Designing a nanobody against a Phytophthora ankyrin repeat protein

The target is an ankyrin repeat-containing protein from Phytophthora, possibly just one domain of it: METPLLLRVKLALSPDFEAFPHVIQYVSDLLLPRTIDGAIYNDLHRIKKVYEPFLPRTVGAMDGAAARGRLDILQSLQSAHREGCSSAAFVGAAAHAHLDVIWWLNEFYESLARPAEMVNAAARNGHVQVVEFLRRKLNREELVSALEVATASGHRNVAELLRVKLIGD

The starting binder is this nanobody: QVKLQESGGGLVQPGESLTLSCAVSVRLSSLGIVGWYRQAPGKQREMVASIYASGSTRYLDSVKGRFTVSRDNTKNTVKLQMNSLKPEDTAIYYCNAKEYDGLDVYQYWGQGTQVTVSS

In silico complex, binder last:
Amino acid sequence: METPLLLRVKLALSPDFEAFPHVIQYVSDLLLPRTIDGAIYNDLHRIKKVYEPFLPRTVGAMDGAAARGRLDILQSLQSAHREGCSSAAFVGAAAHAHLDVIWWLNEFYESLARPAEMVNAAARNGHVQVVEFLRRKLNREELVSALEVATASGHRNVAELLRVKLIGD
Amino acid sequence: QVKLQESGGGLVQPGESLTLSCAVSVRLSSLGIVGWYRQAPGKQREMVASIYASGSTRYLDSVKGRFTVSRDNTKNTVKLQMNSLKPEDTAIYYCNAKEYDGLDVYQYWGQGTQVTVSS
């Protein structure tokens, strides 16, 4: 739960609880997310301002922004965000067909690309363009796995693409 | 095989504008990213502005709000509108294209066009 709930806790507590700041802080701490990442990738400026000094930043900020196609947030983070991203950024971008994010990530975080996982995520979600974009990076076993995922997920056009590549090439 | 040809450079006064143009020998839709880099004397080449096949753009912080990159798929050209030019914008400007085969990238460079902003 993002920090808007914590603001509601502050507002919901009566002025009488102001005499018990340790109780207010304890309740707030129990409800706080463990990182500021969600506020970053959801672009929640007010919550970032209040809680950024108190919550750590992790790879989850870029991972979350990548999965959401927020190239603007990724670009703004690059100069100040030493934590970088994880391979989940690539997989999340593939899962949601954010090709420009994949290209941006490949420019700066190339070693984190995971083509087989990315194709499986794209195949599960029916993203033919992403599957076609990445399929040449897969060996036969990985292509069969992606075909099984596409078939199980009901994406006939992705499954046909993968069958043609397995037979024709 | 991808050929890039820049044009539109020149000498201007501070505060003036220039438009750089890059003619591309293939369909722009076949390229993932096309854009502009620059190299000032004694400095390393740096990205100035890029435009993705999706239409998304990326800018160097010092040029945001002054420079605009755009593409014309009909003419196979990429343009850089440079407004409010400053002496520190003086550099050779290069057109760059990135062609992706999966995650493999092939880069192509133009020959460069000089932009000089007098002090």
């Amino acid at each position: 739960m993002e920090t808007p709930l914590l603001l509601r806790v502050k507002l919901a507590l009566s002025p009488d609880f102001e005499a018990f700041p340790h109780v207010i802080q304890y309740v707030s701490d129990l409800l706080l997310p463990r990182t500021i990442d969600g506020a970053i990738y959801n672009d929640l400026h007010r919550i970032k301002k209040v809680y950024e000094p108190f919550l750590p930043r992790t790879v989850g900020a870029m991972d979350g922004a990548a999965a959401r196609g927020r190239l603007d947030i990724l670009q703004s983070l690059q100069s100040a965000h030493r934590e970088g991203c994880s391979s989940a950024a690539f997989v999340g971008a593939a899962a949601h067909a954010h090709l420009d994010v994949i290209w941006w990530l490949n420019e700066f975080y190339e070693s984190l690309a995971r083509p087989a996982e990315m194709v499986n995520a794209a195949a599960r979600n029916g993203h033919v363009q992403v599957v076609e974009f990445l399929r040449r990076k897969l060996n036969r076993e990985e292509l069969v796995s992606a075909l099984e995922v596409a078939t199980a997920s009901g994406h006939r056009n992705v499954a046909e693409l993968l069958r043609v590549k397995l037979i024709g090439d | 095989q991808v050929k890039l040809q820049e044009s539109g450079g020149g000498l201007v006064q501070p505060g003036e504008s220039l438009t750089l143009s890059c003619a591309v020998s293939v369909r722009l839709s076949s390229l993932g990213i096309v854009g502009w880099y620059r190299q000032a004397p004694g400095k390393q080449r740096e990205m100035v502005a890029s435009i993705y096949a999706s239409g998304s753009t990326r800018y160097l912080d010092s040029v945001k709000g002054r420079f605009t990159v755009s593409r014309d798929n009909t003419k196979n050209t990429v343009k850089l509108q440079m407004n409010s030019l400053k002496p520190e914008d003086t550099a050779i400007y290069y057109c760059n294209a990135k062609e992706y085969d999966g995650l493999d990238v092939y880069q192509y460079w133009g020959q460069g066009t000089q932009v000089t902003v007098s002090s």

Residues are numbered sequentially along each chain, not by an antibody scheme. Every structure and outcome here is a computed prediction rather than a laboratory measurement.

The site is mostly helical. The binder's CDR2 loop meets the area around target L71, D100, W103 and W104, while its CDR3 loop reaches from target W103 across N106, F133 and L134 to R136 and K137. Each candidate makes replacements in the best design so far and is compared with it.

Q: Binder Y52 rests against target L71, D100 and W103. What does Y52R do?

A: It is predicted to impair binding severely, and no reliable pose emerges. A flexible, charged arginine is probably a poor substitute for the ring's packing, even with target D100 nearby.

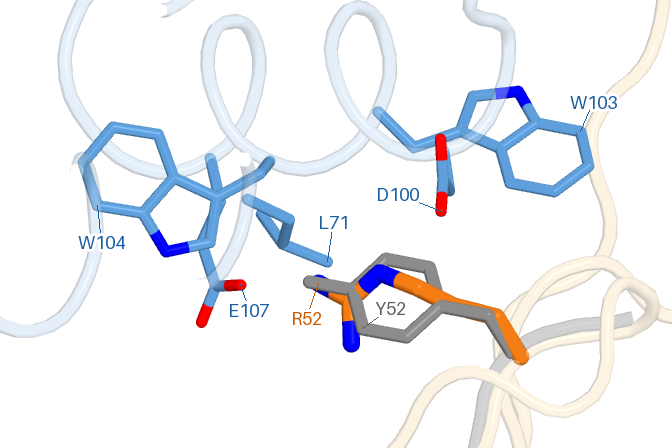
Y52R overlaid on the earlier pose, with the old side chain gray, the new one orange and target residues, including L71, D100 and W103, blue. Throughout, dashed lines are the polar contacts of just the one model drawn; some don't hold up in repeat predictions, and the text doesn't count them.

Q: Binder L103 touches target N106, F133 and L134, and its backbone hydrogen-bonds to N106. How does L103H fare?

A: It underperforms badly in silico. The binder cannot be placed with confidence, perhaps because polar histidine suits this largely greasy patch poorly.

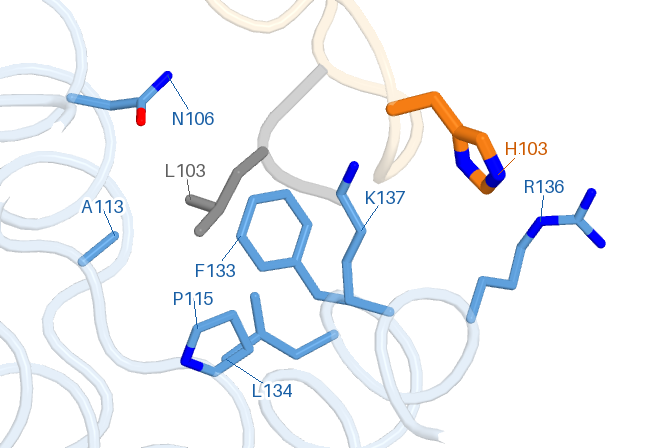
L103H laid onto the earlier pose near target N106, F133 and L134.

Q: Binder G32 grazes target W103, which Y52 contacts along with target L71 and D100. What about G32E with Y52Q?

A: The modelled interface deteriorates sharply, leaving no dependable pose. Losing the aromatic ring may be enough, but the two replacements cannot be judged separately.

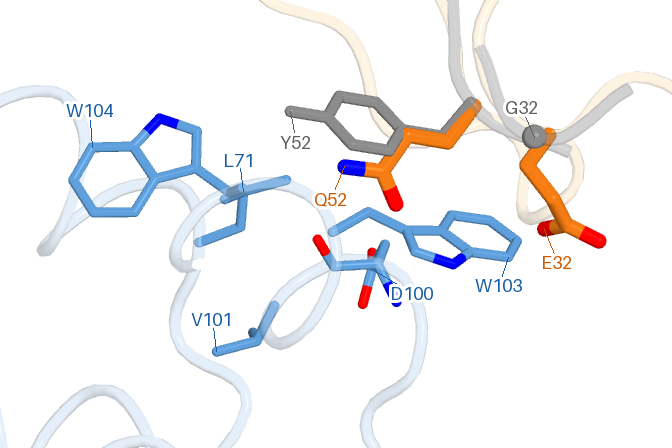
G32E and Y52Q superimposed on the earlier pose beside target L71, D100 and W103.

Q: Binder R58 lies against target Q75, W104 and F108 and forms a salt bridge with E107. What follows from R58M?

A: It is predicted to boost binding and is carried forward. Methionine keeps target Q75 and W104 but gives up F108 and the salt bridge, and binder L103 loses its packing against target F133. These losses do not explain the gain, though an uncharged chain may sit more comfortably beside the tryptophan.

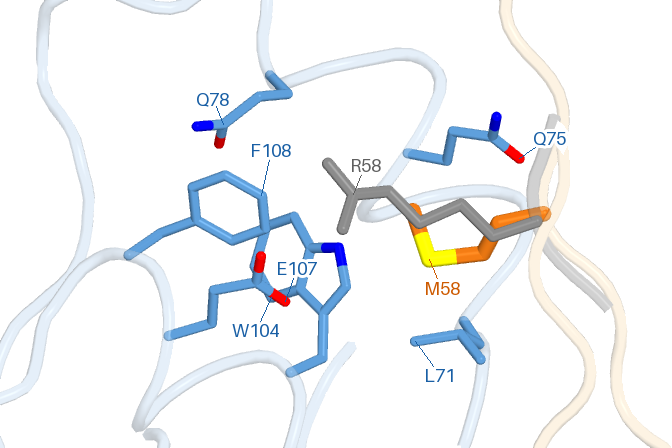
R58M with target Q75, W104, E107 and F108.

Q: Binder G102 now brushes target F133, while L103 holds target N106 and L134. What happens with G102D and L103S?

A: Predicted binding is greatly diminished, and the pose is uncertain. Serine probably leaves too little hydrophobic bulk, although the aspartate could also contribute.

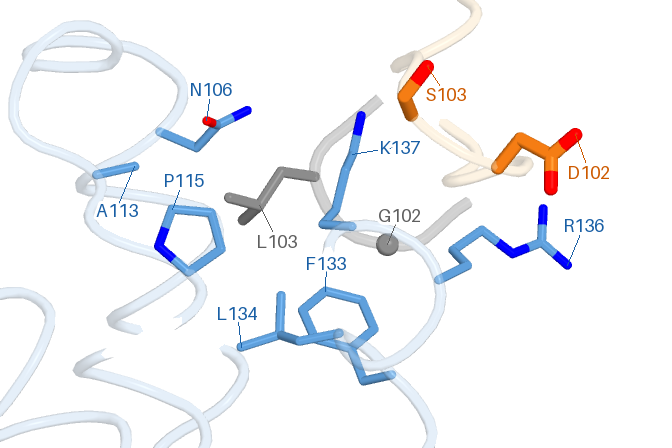
G102D and L103S overlaid on the earlier pose near target N106, F133 and L134.

Q: Binder A53 contacts target W103. How does A53Y compare?

A: The modelled interface is essentially unchanged, so alanine stays. Tyrosine meets the same tryptophan, and its extra bulk apparently finds nothing more to do.

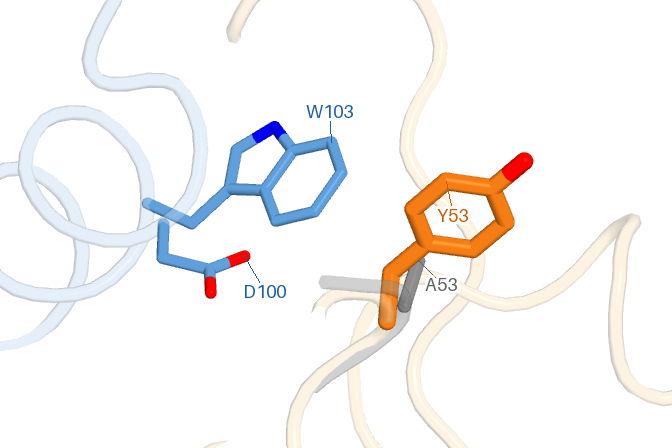
A53Y beside target D100 and W103.

Q: Binder L103 sits against target N106 and L134. What does L103Y bring?

A: This candidate underperforms by a wide margin in silico, with no trustworthy pose. Taken with histidine and serine, tyrosine suggests that the patch prefers a nonpolar side chain of leucine's size and shape.

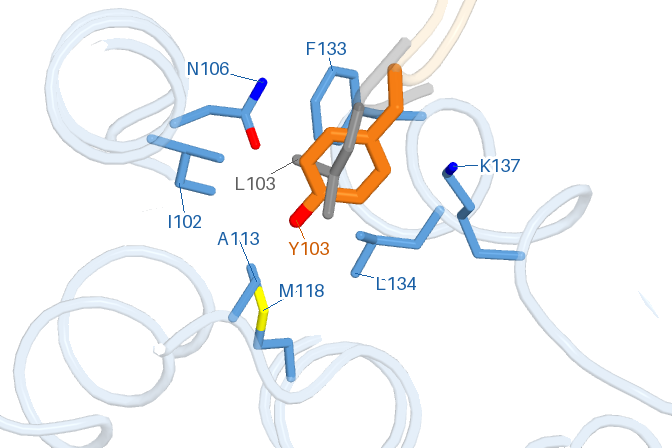
L103Y among target N106, M118, F133 and L134.

Q: Suppose binder Y52, lying on target L71, D100 and W103, takes the replacement Y52I. What then?

A: It is predicted to diminish binding greatly, and the binder's placement is unresolved. Hydrophobicity alone seems insufficient, so tyrosine's broad, flat shape probably matters.

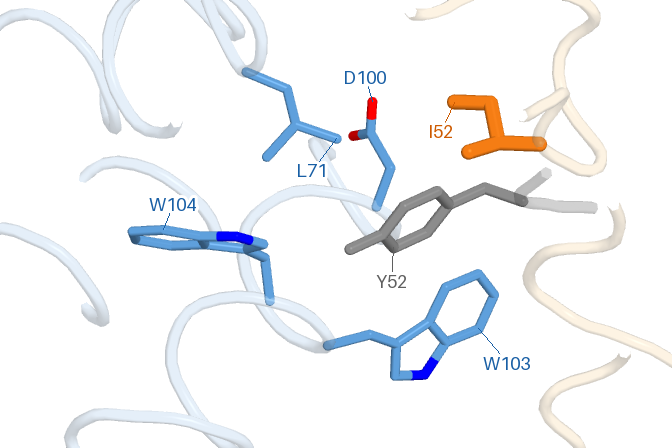
Y52I with target L71, D100, W103 and W104.

Q: Binder G32 makes only glancing contact with target W103. What is the effect of G32A?

A: The modelled interface improves, and G32A joins R58M in the best design so far. Alanine packs against target W103. Binder Y100 gains a hydrogen bond to that residue's backbone and contact with target N106, while binder L103 regains target F133. The methyl group plausibly fills a small gap and helps CDR3 settle.

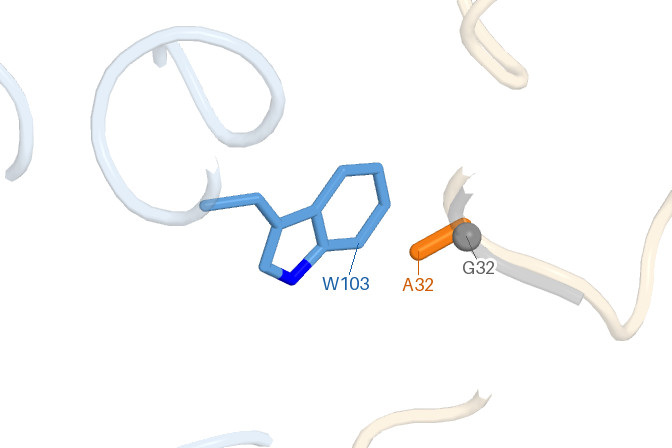
G32A next to target W103.

Q: Binder M58 leans on target Q75 and W104. Where does M58F lead?

A: It is predicted to impair binding heavily. Phenylalanine touches target L71 and Q75 but leaves W104, which binder Y52 picks up. Binder S56 loses its hydrogen bond to target D100, and binder L103 loses target F133. The rigid ring may be nudging the whole binder out of position.

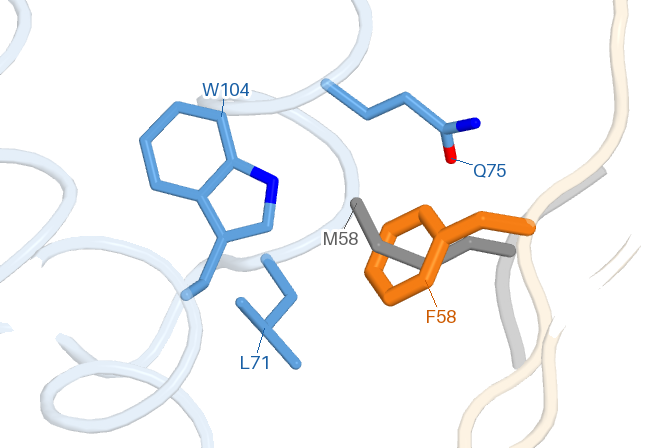
M58F with target L71, Q75 and W104.

Q: Binder G102 skims target F133 and K137, and binder D104 forms a salt bridge with that lysine. How do G102Y and D104E fare together?

A: The pair underperforms severely in silico. Yet tyrosine reaches target P115, L134 and K137, and glutamate keeps the salt bridge, so the contacts offer no explanation. The loop may need glycine's flexibility, but neither replacement is tested alone.

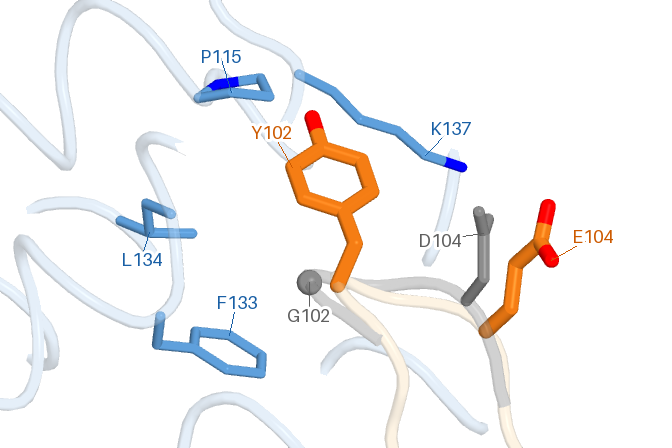
G102Y and D104E near target P115, F133, L134 and K137.

Q: With G32A and R58M in place, binder Y52 still meets target L71, D100 and W103. What does Y52R do in this setting?

A: The modelled interface again deteriorates drastically, without a credible pose. The apparent need for the ring persists despite the changes around it.

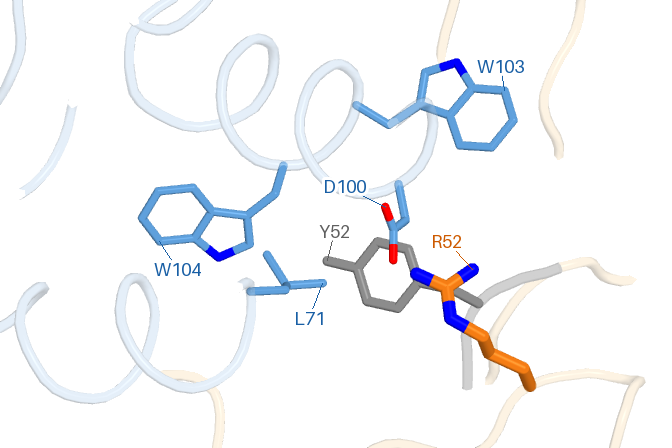
Y52R beside target L71, D100, W103 and W104.

Q: Binder Y100 contacts target W103, N106 and F133 and hydrogen-bonds to the W103 backbone. What comes of Y100H?

A: It is predicted to diminish binding. Histidine keeps only the packing with target W103, probably because its smaller, more polar ring covers this surface less well.

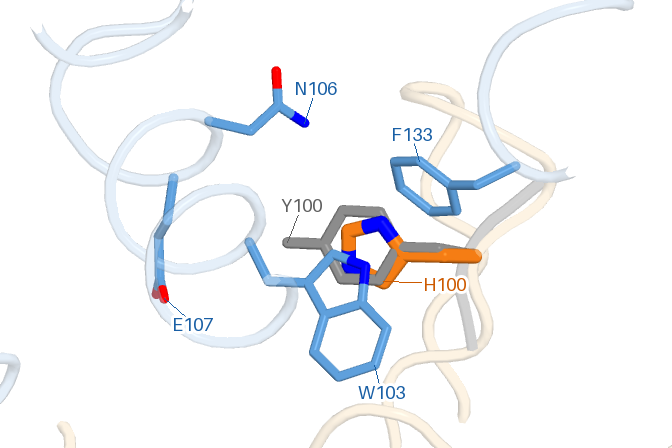
Y100H with target W103, N106 and F133.

Q: Binder D101 and D104 form salt bridges with target R136 and K137, respectively. What about D101K with D104S?

A: The candidate underperforms in silico. The new lysine finds no stable partner, and serine scarcely reaches target K137. Removing both acids while adding a positive charge likely suits this basic edge poorly, though each replacement's share is unknown.

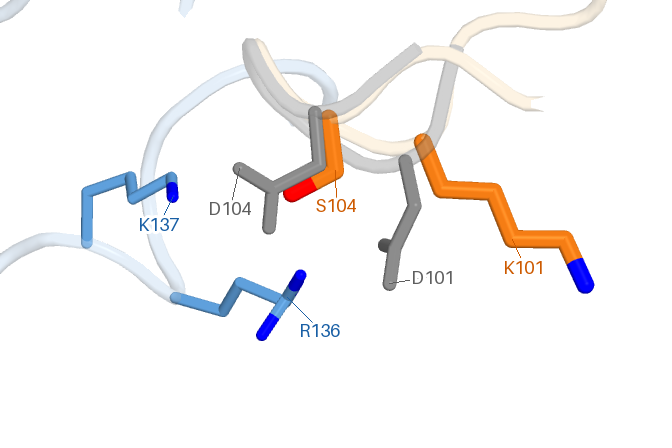
D101K and D104S near target R136 and K137.

Q: Binder Y100 spans target W103, N106 and F133, with its hydrogen bond to W103, and binder D104 pairs with target K137. What results from Y100F with D104Q?

A: This candidate outperforms the best design so far in silico, and both replacements are kept. Phenylalanine preserves the packing without the hydrogen bond. Glutamine only grazes target K137, which now forms a salt bridge with binder D101. The ring may matter more than its hydroxyl, and one acid may suffice, but neither replacement can be credited alone.

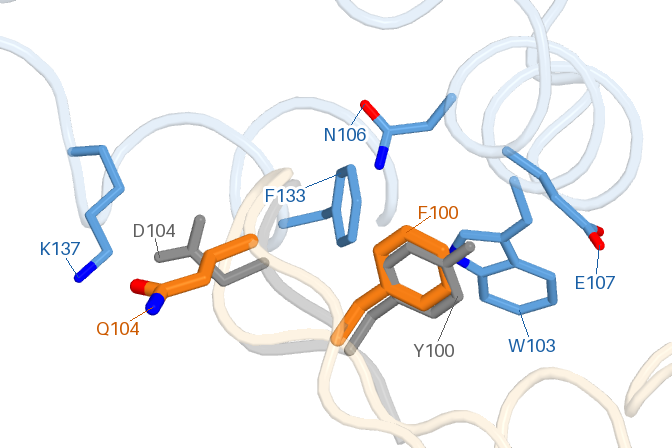
Y100F and D104Q with target W103, N106, F133 and K137.

The best design overall carries G32A, R58M, Y100F and D104Q. It far outperforms the start in silico, and its predicted interface is moderately confident. Its sequence is: QVKLQESGGGLVQPGESLTLSCAVSVRLSSLAIVGWYRQAPGKQREMVASIYASGSTMYLDSVKGRFTVSRDNTKNTVKLQMNSLKPEDTAIYYCNAKEFDGLQVYQYWGQGTQVTVSS

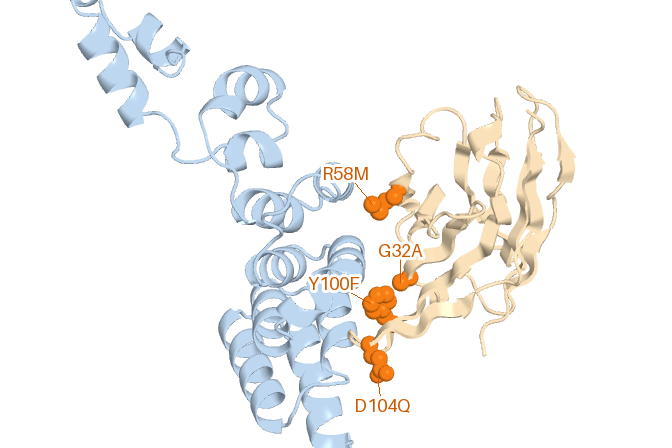
The whole final complex, with the target pale blue, the binder pale orange and the side chains that differ from the start as orange spheres.

The predictions favor a binder that surrounds target W103, using tyrosine at binder position 52, a six-membered aromatic ring at 100 and a small alanine at 32. Alanine is enough at 53. Binder S54 and S56 supply hydrogen bonds to target D100, and a flexible, uncharged methionine at 58 lies along target L71, Q75 and W104. In CDR3, the predictions favor leucine at 103 against target N106, P115, M118, F133 and L134. More tentatively, they favor glycine at 102 and an acid such as D101 near target R136 and K137.

They disfavor arginine or isoleucine at binder position 52, phenylalanine at 58, histidine at 100, and histidine or tyrosine at 103, as well as trading the acids at 101 and 104 for lysine and serine. Across these models, well-fitted packing appears to count for more than extra bulk or keeping every salt bridge.